Client: The target is an SCP domain-containing protein from Burkholderiales.

Target sequence: MSHIHPFARRAGAALALCLALPPIPARAGEAPDLATGVLAEVNRYRVSQGLVPLVADDRLQAITLAHSQAMAQQGRLSHGGFQQRFDRSGARLCVENLAAGSLQPARVVAAWQRSPEHHRNLLEPRVQVAGVAATGSVVSLLACRFDSP

Starting binder: VRIDVIVVEGRVYVQNYSLVYERDADGRVRPRRNLAALYDPRRDRVLVSVEVDPDDPDADERIERAFREALARL

Consultant: All structures and binding effects discussed here are predicted by computer, not measured in a laboratory.

Client: Binder Q15 touches target L77, N16 touches W112 and H118, S18 meets H79, E117 and H118, and R32 meets R120 and N121. What would you expect from Q15H, N16D, S18T and R32T?

Consultant: Expect much weaker binding, likely. No reliable complex emerges. Burying an aspartate's charge beside target W112 may be costly, but any of these changes could contribute.

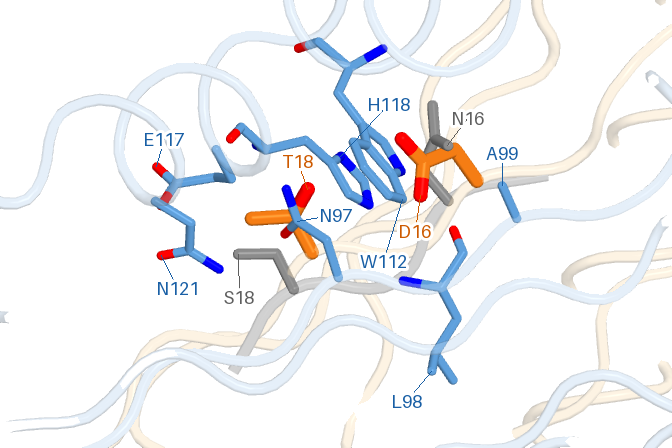
N16D and S18T overlaid on the starting pose near target W112, E117 and H118, with old side chains gray, new ones orange and target residues blue. In every panel, a dashed line is a polar contact in that particular model; the text follows the consensus of the predictions, so the two can differ.

Client: Binder V7 has no stable contact, Y17 touches target L77, H79 and L98, and L35 touches E117. What's the binding outcome of V7R, N16A, Y17L and L35H?

Consultant: A predicted improvement, making this the parent sequence. Binder A16 keeps target H118 but leaves W112, H35 keeps E117, and R7 stays free. L17 adds contact with target S78 and a backbone hydrogen bond to L98. Smaller side chains may seat the strand better, though no change is isolated.

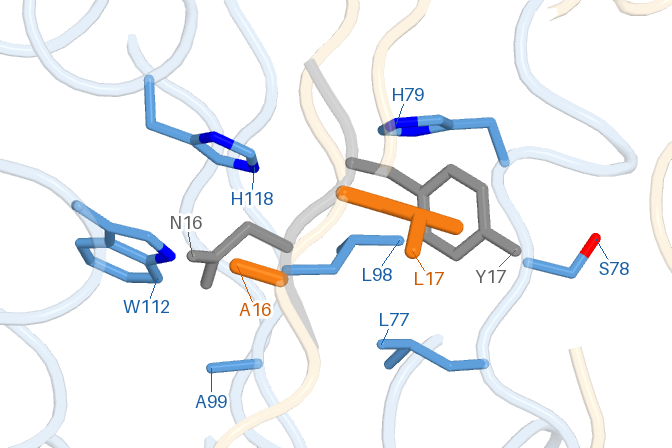
Y17L and N16A among target L77, S78, H79, L98, W112 and H118.

Client: Binder L17 and S18 both hydrogen-bond through their backbones to target H118. Characterise the binding outcome of L17I with S18A.

Consultant: Impaired binding is predicted. I17 shifts toward target F82 and E96, and both residues lose their bonds to H118. The strand appears to slip along the target, through either change or both.

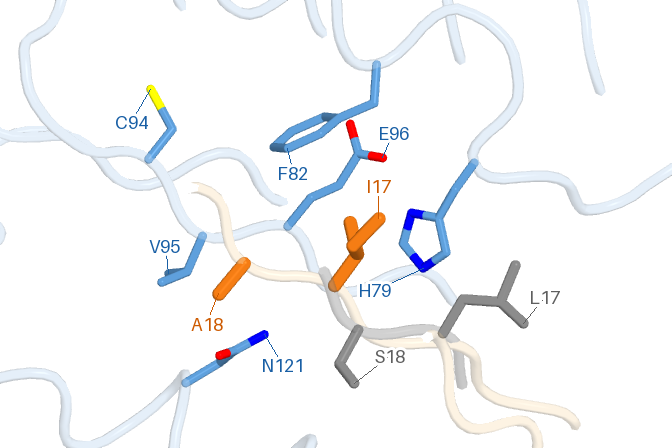
L17I and S18A near target H79, F82, E96 and N121, with the old binder overlaid on the new pose.

Client: Binder L17 rests against target L77 and L98, while A37 grazes S115 and H118. Is L17Q with A37R an improvement over the parent sequence?

Consultant: No, it's a large predicted step backward. Q17 hydrogen-bonds to target L77 but stops packing against L98. R37 forms a salt bridge with target E117 while binder R33 loses its own. The new polar contacts may not repay those losses.

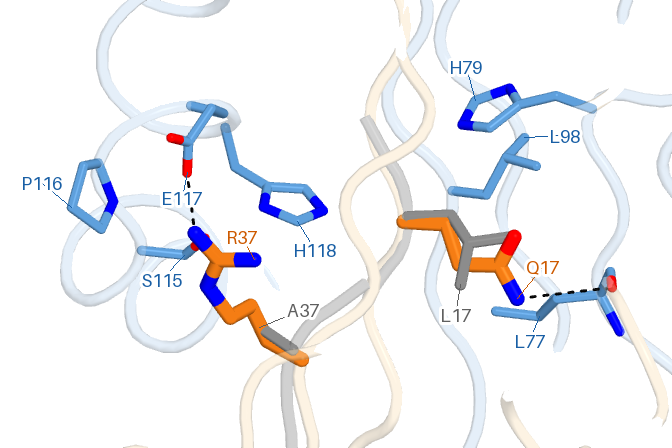
L17Q and A37R near target L77, L98, S115 and E117.

Client: Binder V14 touches target L103, R107 and A111, and Q15 pairs backbones with A100. Would V14Y, Q15N, L17I and A37G likely compromise the binder's hold?

Consultant: Yes, the modelled hold weakens. Y14 reaches target G101 and S102, N15 adds L77, and G37 only grazes H118. I17 again loses leucine's packing against target S78 and L98, suggesting that branching beside the backbone fits poorly.

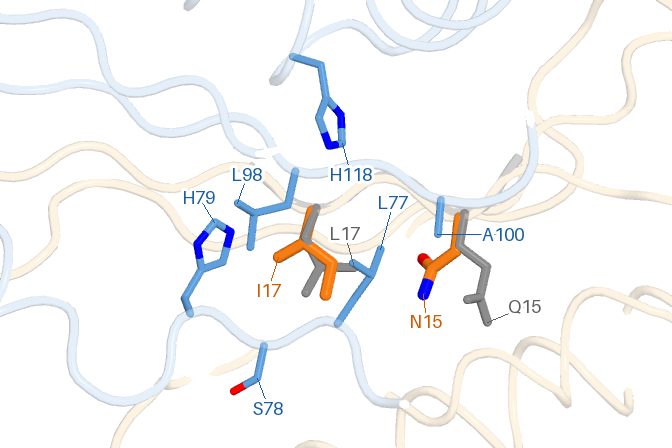
L17I and Q15N near target L77, H79, L98 and A100.

Client: Binder I6 brushes target A100 and G101, and R11 has no lasting contact. What would you expect from I6L with R11H?

Consultant: Expect roughly unchanged binding. Neither new residue settles against the target, so these loop positions probably contribute little. The parent sequence stays.

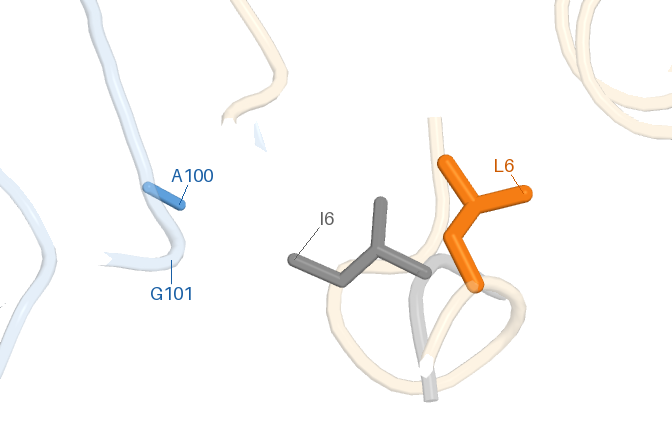
I6L beside target A100 and G101.

Client: Binder A16 lies against target H118, and V46 against R114 and S115. What's the binding outcome of A16D with V46Y?

Consultant: A large predicted reduction, with no dependable bound arrangement. Both designs carrying D16 behave this way, suggesting that the site resists negative charge, although the bulky tyrosine could also interfere.

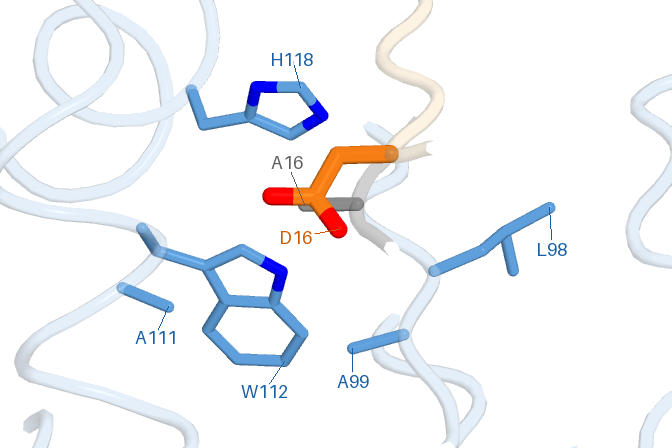
A16D near target L98, W112 and H118.

Client: Binder V12 touches target S102, V20 touches V95, H35 touches E117, and Y39 covers A110, A111 and R114. Characterise the binding outcome of V12Y, V20S, H35N and Y39L.

Consultant: Severely impaired binding is predicted. Y12, S20 and N35 keep those partners, but L39 reaches only target A111. Losing the broad ring may matter, as may placing polar serine against hydrophobic target V95.

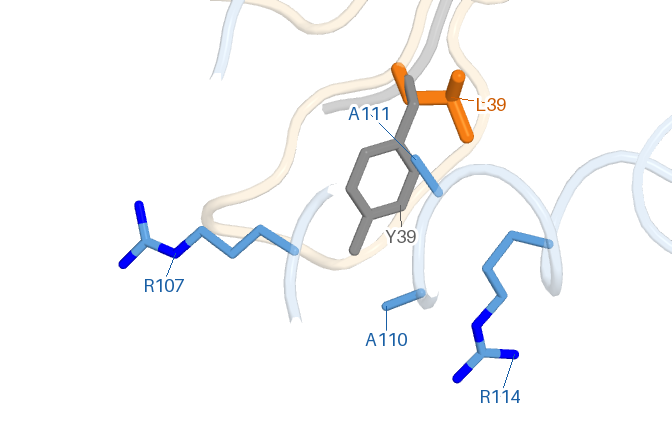
Y39L beside target A110, A111 and R114.

Client: Binder I6 skims target A100 and G101, while L17 nestles among L77, S78, H79 and L98. Is I6V with L17Y an improvement over the parent sequence?

Consultant: No, it's a predicted step backward. V6 skims target G101 and Y17 keeps leucine's partners, so the contacts explain little. Since position 6 tolerates leucine, the larger ring at 17 is the likelier cause.

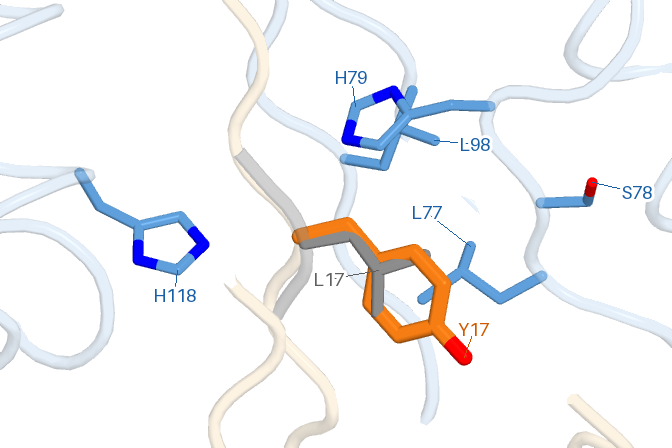
L17Y among target L77, S78, H79 and L98.

Client: The backbones of binder A16 and L17 bond to target H118. Would A16P with L17Y likely compromise the hold?

Consultant: Yes, a looser hold is predicted. Both bonds disappear, as does the pairing with target L98, leaving Y17 against H79. Proline lacks a backbone NH and may distort the strand here.

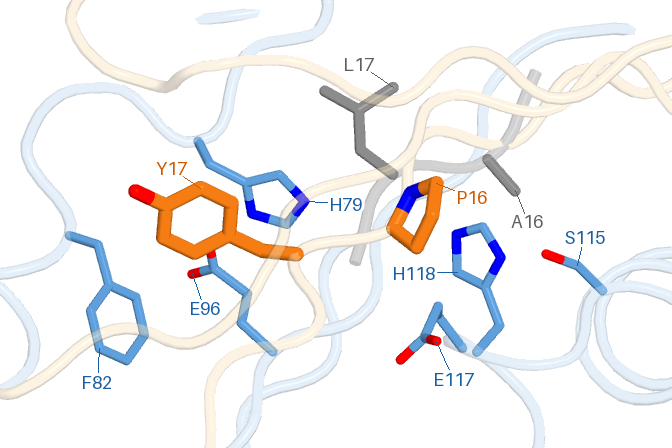
L17Y and A16P near target H79 and H118, with the old binder overlaid on the new pose.

Client: Binder S18 makes backbone bonds to target H79 and H118, and E22 forms a salt bridge with R126. What would you expect from S18P with E22Y?

Consultant: Expect much weaker binding, likely. Those interactions vanish: P18 merely brushes target N121, and Y22 hardly reaches F86 and R92. Proline probably disrupts the backbone bonding, while tyrosine cannot replace glutamate's charge.

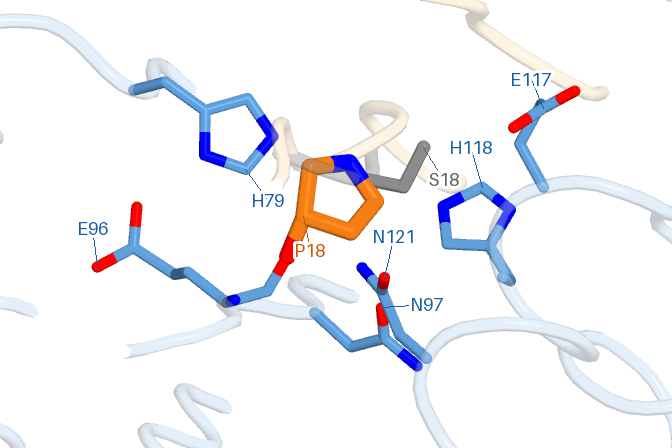
S18P near target H79, H118 and N121.

Client: Binder Y39 and V46 both lean on target R114. What's the binding outcome of Y39D with V46D?

Consultant: A steep predicted reduction, and the binder finds no convincing placement. Despite the arginine's positive charge, this patch seems to need packing surface that short, charged aspartates cannot supply.

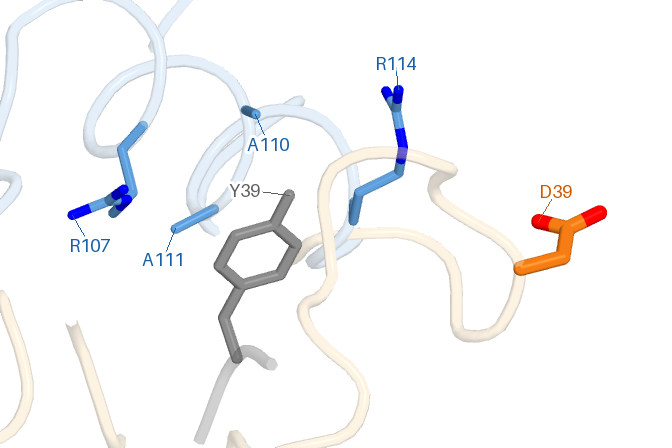
Y39D overlaid on the parent's pose beside target A110, A111 and R114.

Client: Binder L19 touches target H79 and F82 and pairs with E96; E22 meets R126, Y39 covers A110, A111 and R114, and R11 is free. Characterise the binding outcome of R11K, L19Y, E22Q and Y39Q.

Consultant: Greatly impaired binding is predicted. Y19 loses leucine's packing and pairing, Q22 loses the salt bridge, and K11 stays free. Q39 hydrogen-bonds to target A111 and R114, apparently without making up the difference.

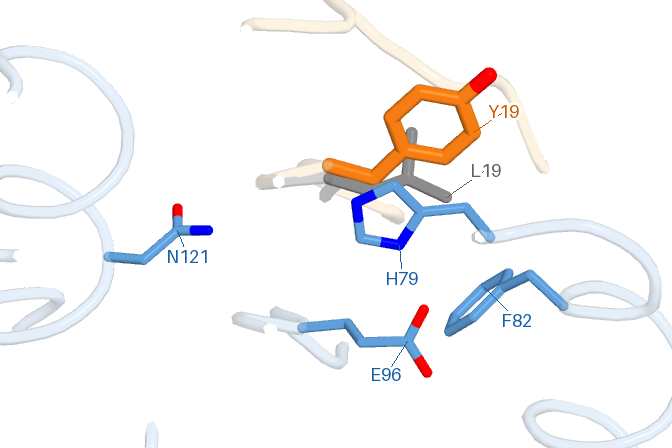
L19Y near target H79, F82, E96 and N121.

Client: Binder I3 touches target G75, R76 and A100, and Q15 bonds to the backbone of A100. Is I3L with Q15P an improvement over the parent sequence?

Consultant: Yes, a predicted improvement, and both changes enter the parent sequence. L3 keeps the same partners. P15 retains the backbone bond and adds packing against target L77 and A100. Its ring may supply nonpolar surface and stiffen the strand, though the changes are not tested separately.

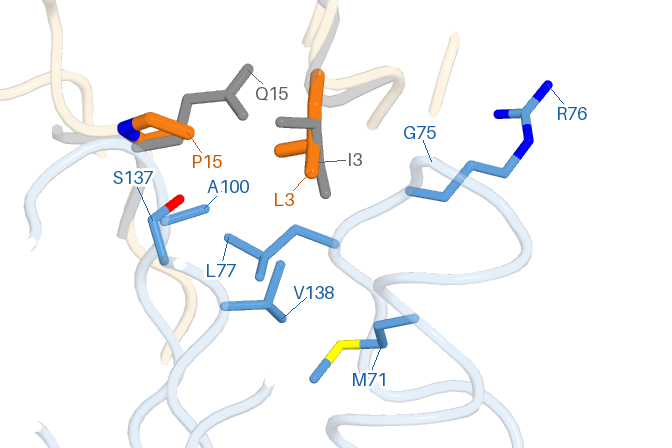
I3L and Q15P near target G75, R76, L77 and A100.

Client: Binder V29 touches target Q83 and F86, and V46 touches R114 and S115. Would V29G with V46I likely compromise the hold?

Consultant: Unlikely; the predicted hold stays about the same. G29 loses its contacts while I46 keeps valine's. Binder Y21 now meets target Q83, perhaps compensating. Neither change is kept.

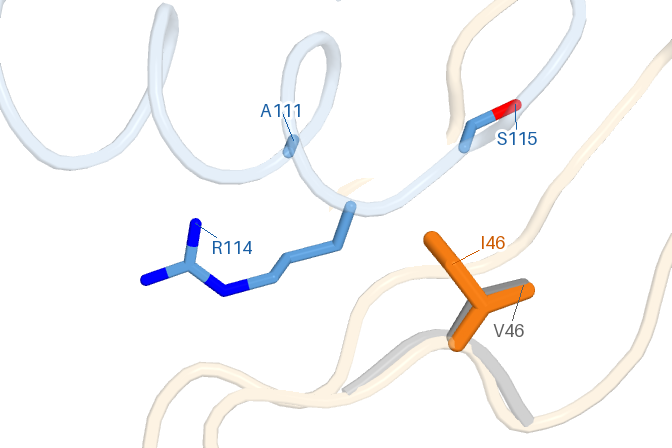
V46I beside target A111, R114 and S115.

Client: Binder L17 contacts target L77, S78, H79 and L98, and H35 rests on E117. What would you expect from L17F with H35D?

Consultant: Expect weaker binding, likely. F17 loses target S78, and D35 puts a negative charge beside target E117. Repulsion and a poorer fit for the ring could both contribute.

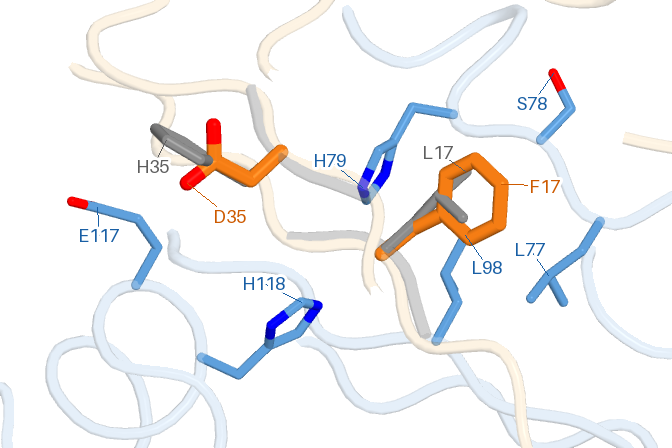
L17F and H35D near target S78, H79, L98 and E117.

Client: Binder V29 sits against target Q83 and F86, while R43 has no regular partner. What's the binding outcome of V29G with R43E?

Consultant: No meaningful shift is predicted. G29 only grazes those residues and E43 stays free, again suggesting that the valine is dispensable. The parent sequence stands.

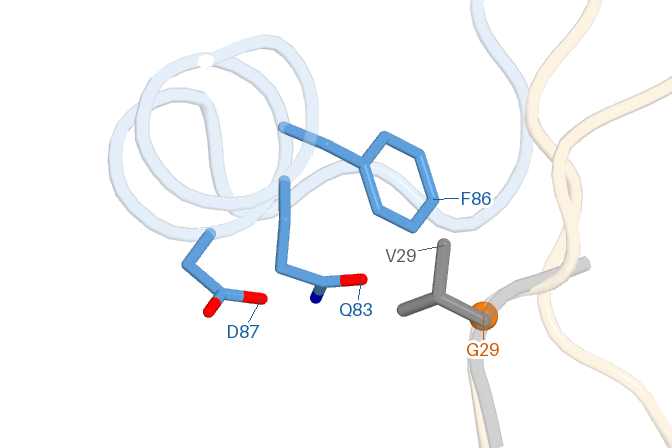
V29G near target Q83, F86 and D87.

Client: Which design comes out best overall?

Consultant: The one carrying I3L, V7R, Q15P, N16A, Y17L and L35H, predicted to bind far better than the start: VRLDVIRVEGRVYVPALSLVYERDADGRVRPRRNHAALYDPRRDRVLVSVEVDPDDPDADERIERAFREALARL

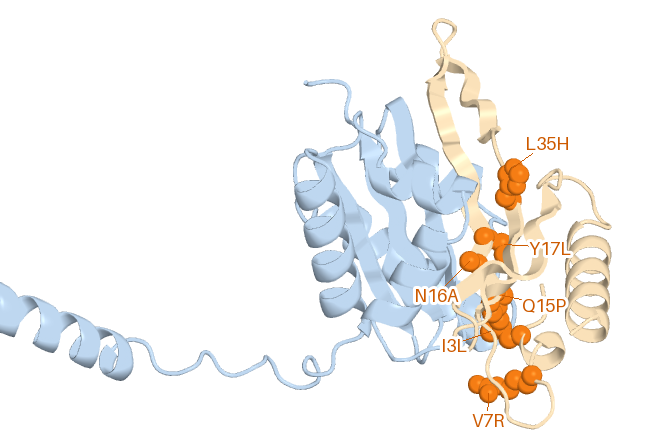
The final complex, with the target pale blue, the binder pale orange and side chains that differ from the start as orange spheres.

Client: What does this target want from a binder?

Consultant: The predictions favor a strand, binder positions 15 to 23, whose backbone pairs with target A100, L98, E96, C94 and R92 and bonds to H79 and H118. Along it they favor proline at 15, small alanine at 16, leucines at 17 and 19, and serine at 18. Binder V20 covers target V95, Y21 lies against F82 and F86, and acidic E22 meets R126. Elsewhere, they favor aromatic Y39 and valine or isoleucine at 46 against target R114. Binder positions 6, 11, 29 and 43 look tolerant.

They disfavor aspartate at binder positions 16, 35, 39 and 46, proline at 16 or 18, and aromatic, polar or beta-branched residues at 17. Every design combines changes, so each single-position preference remains an inference.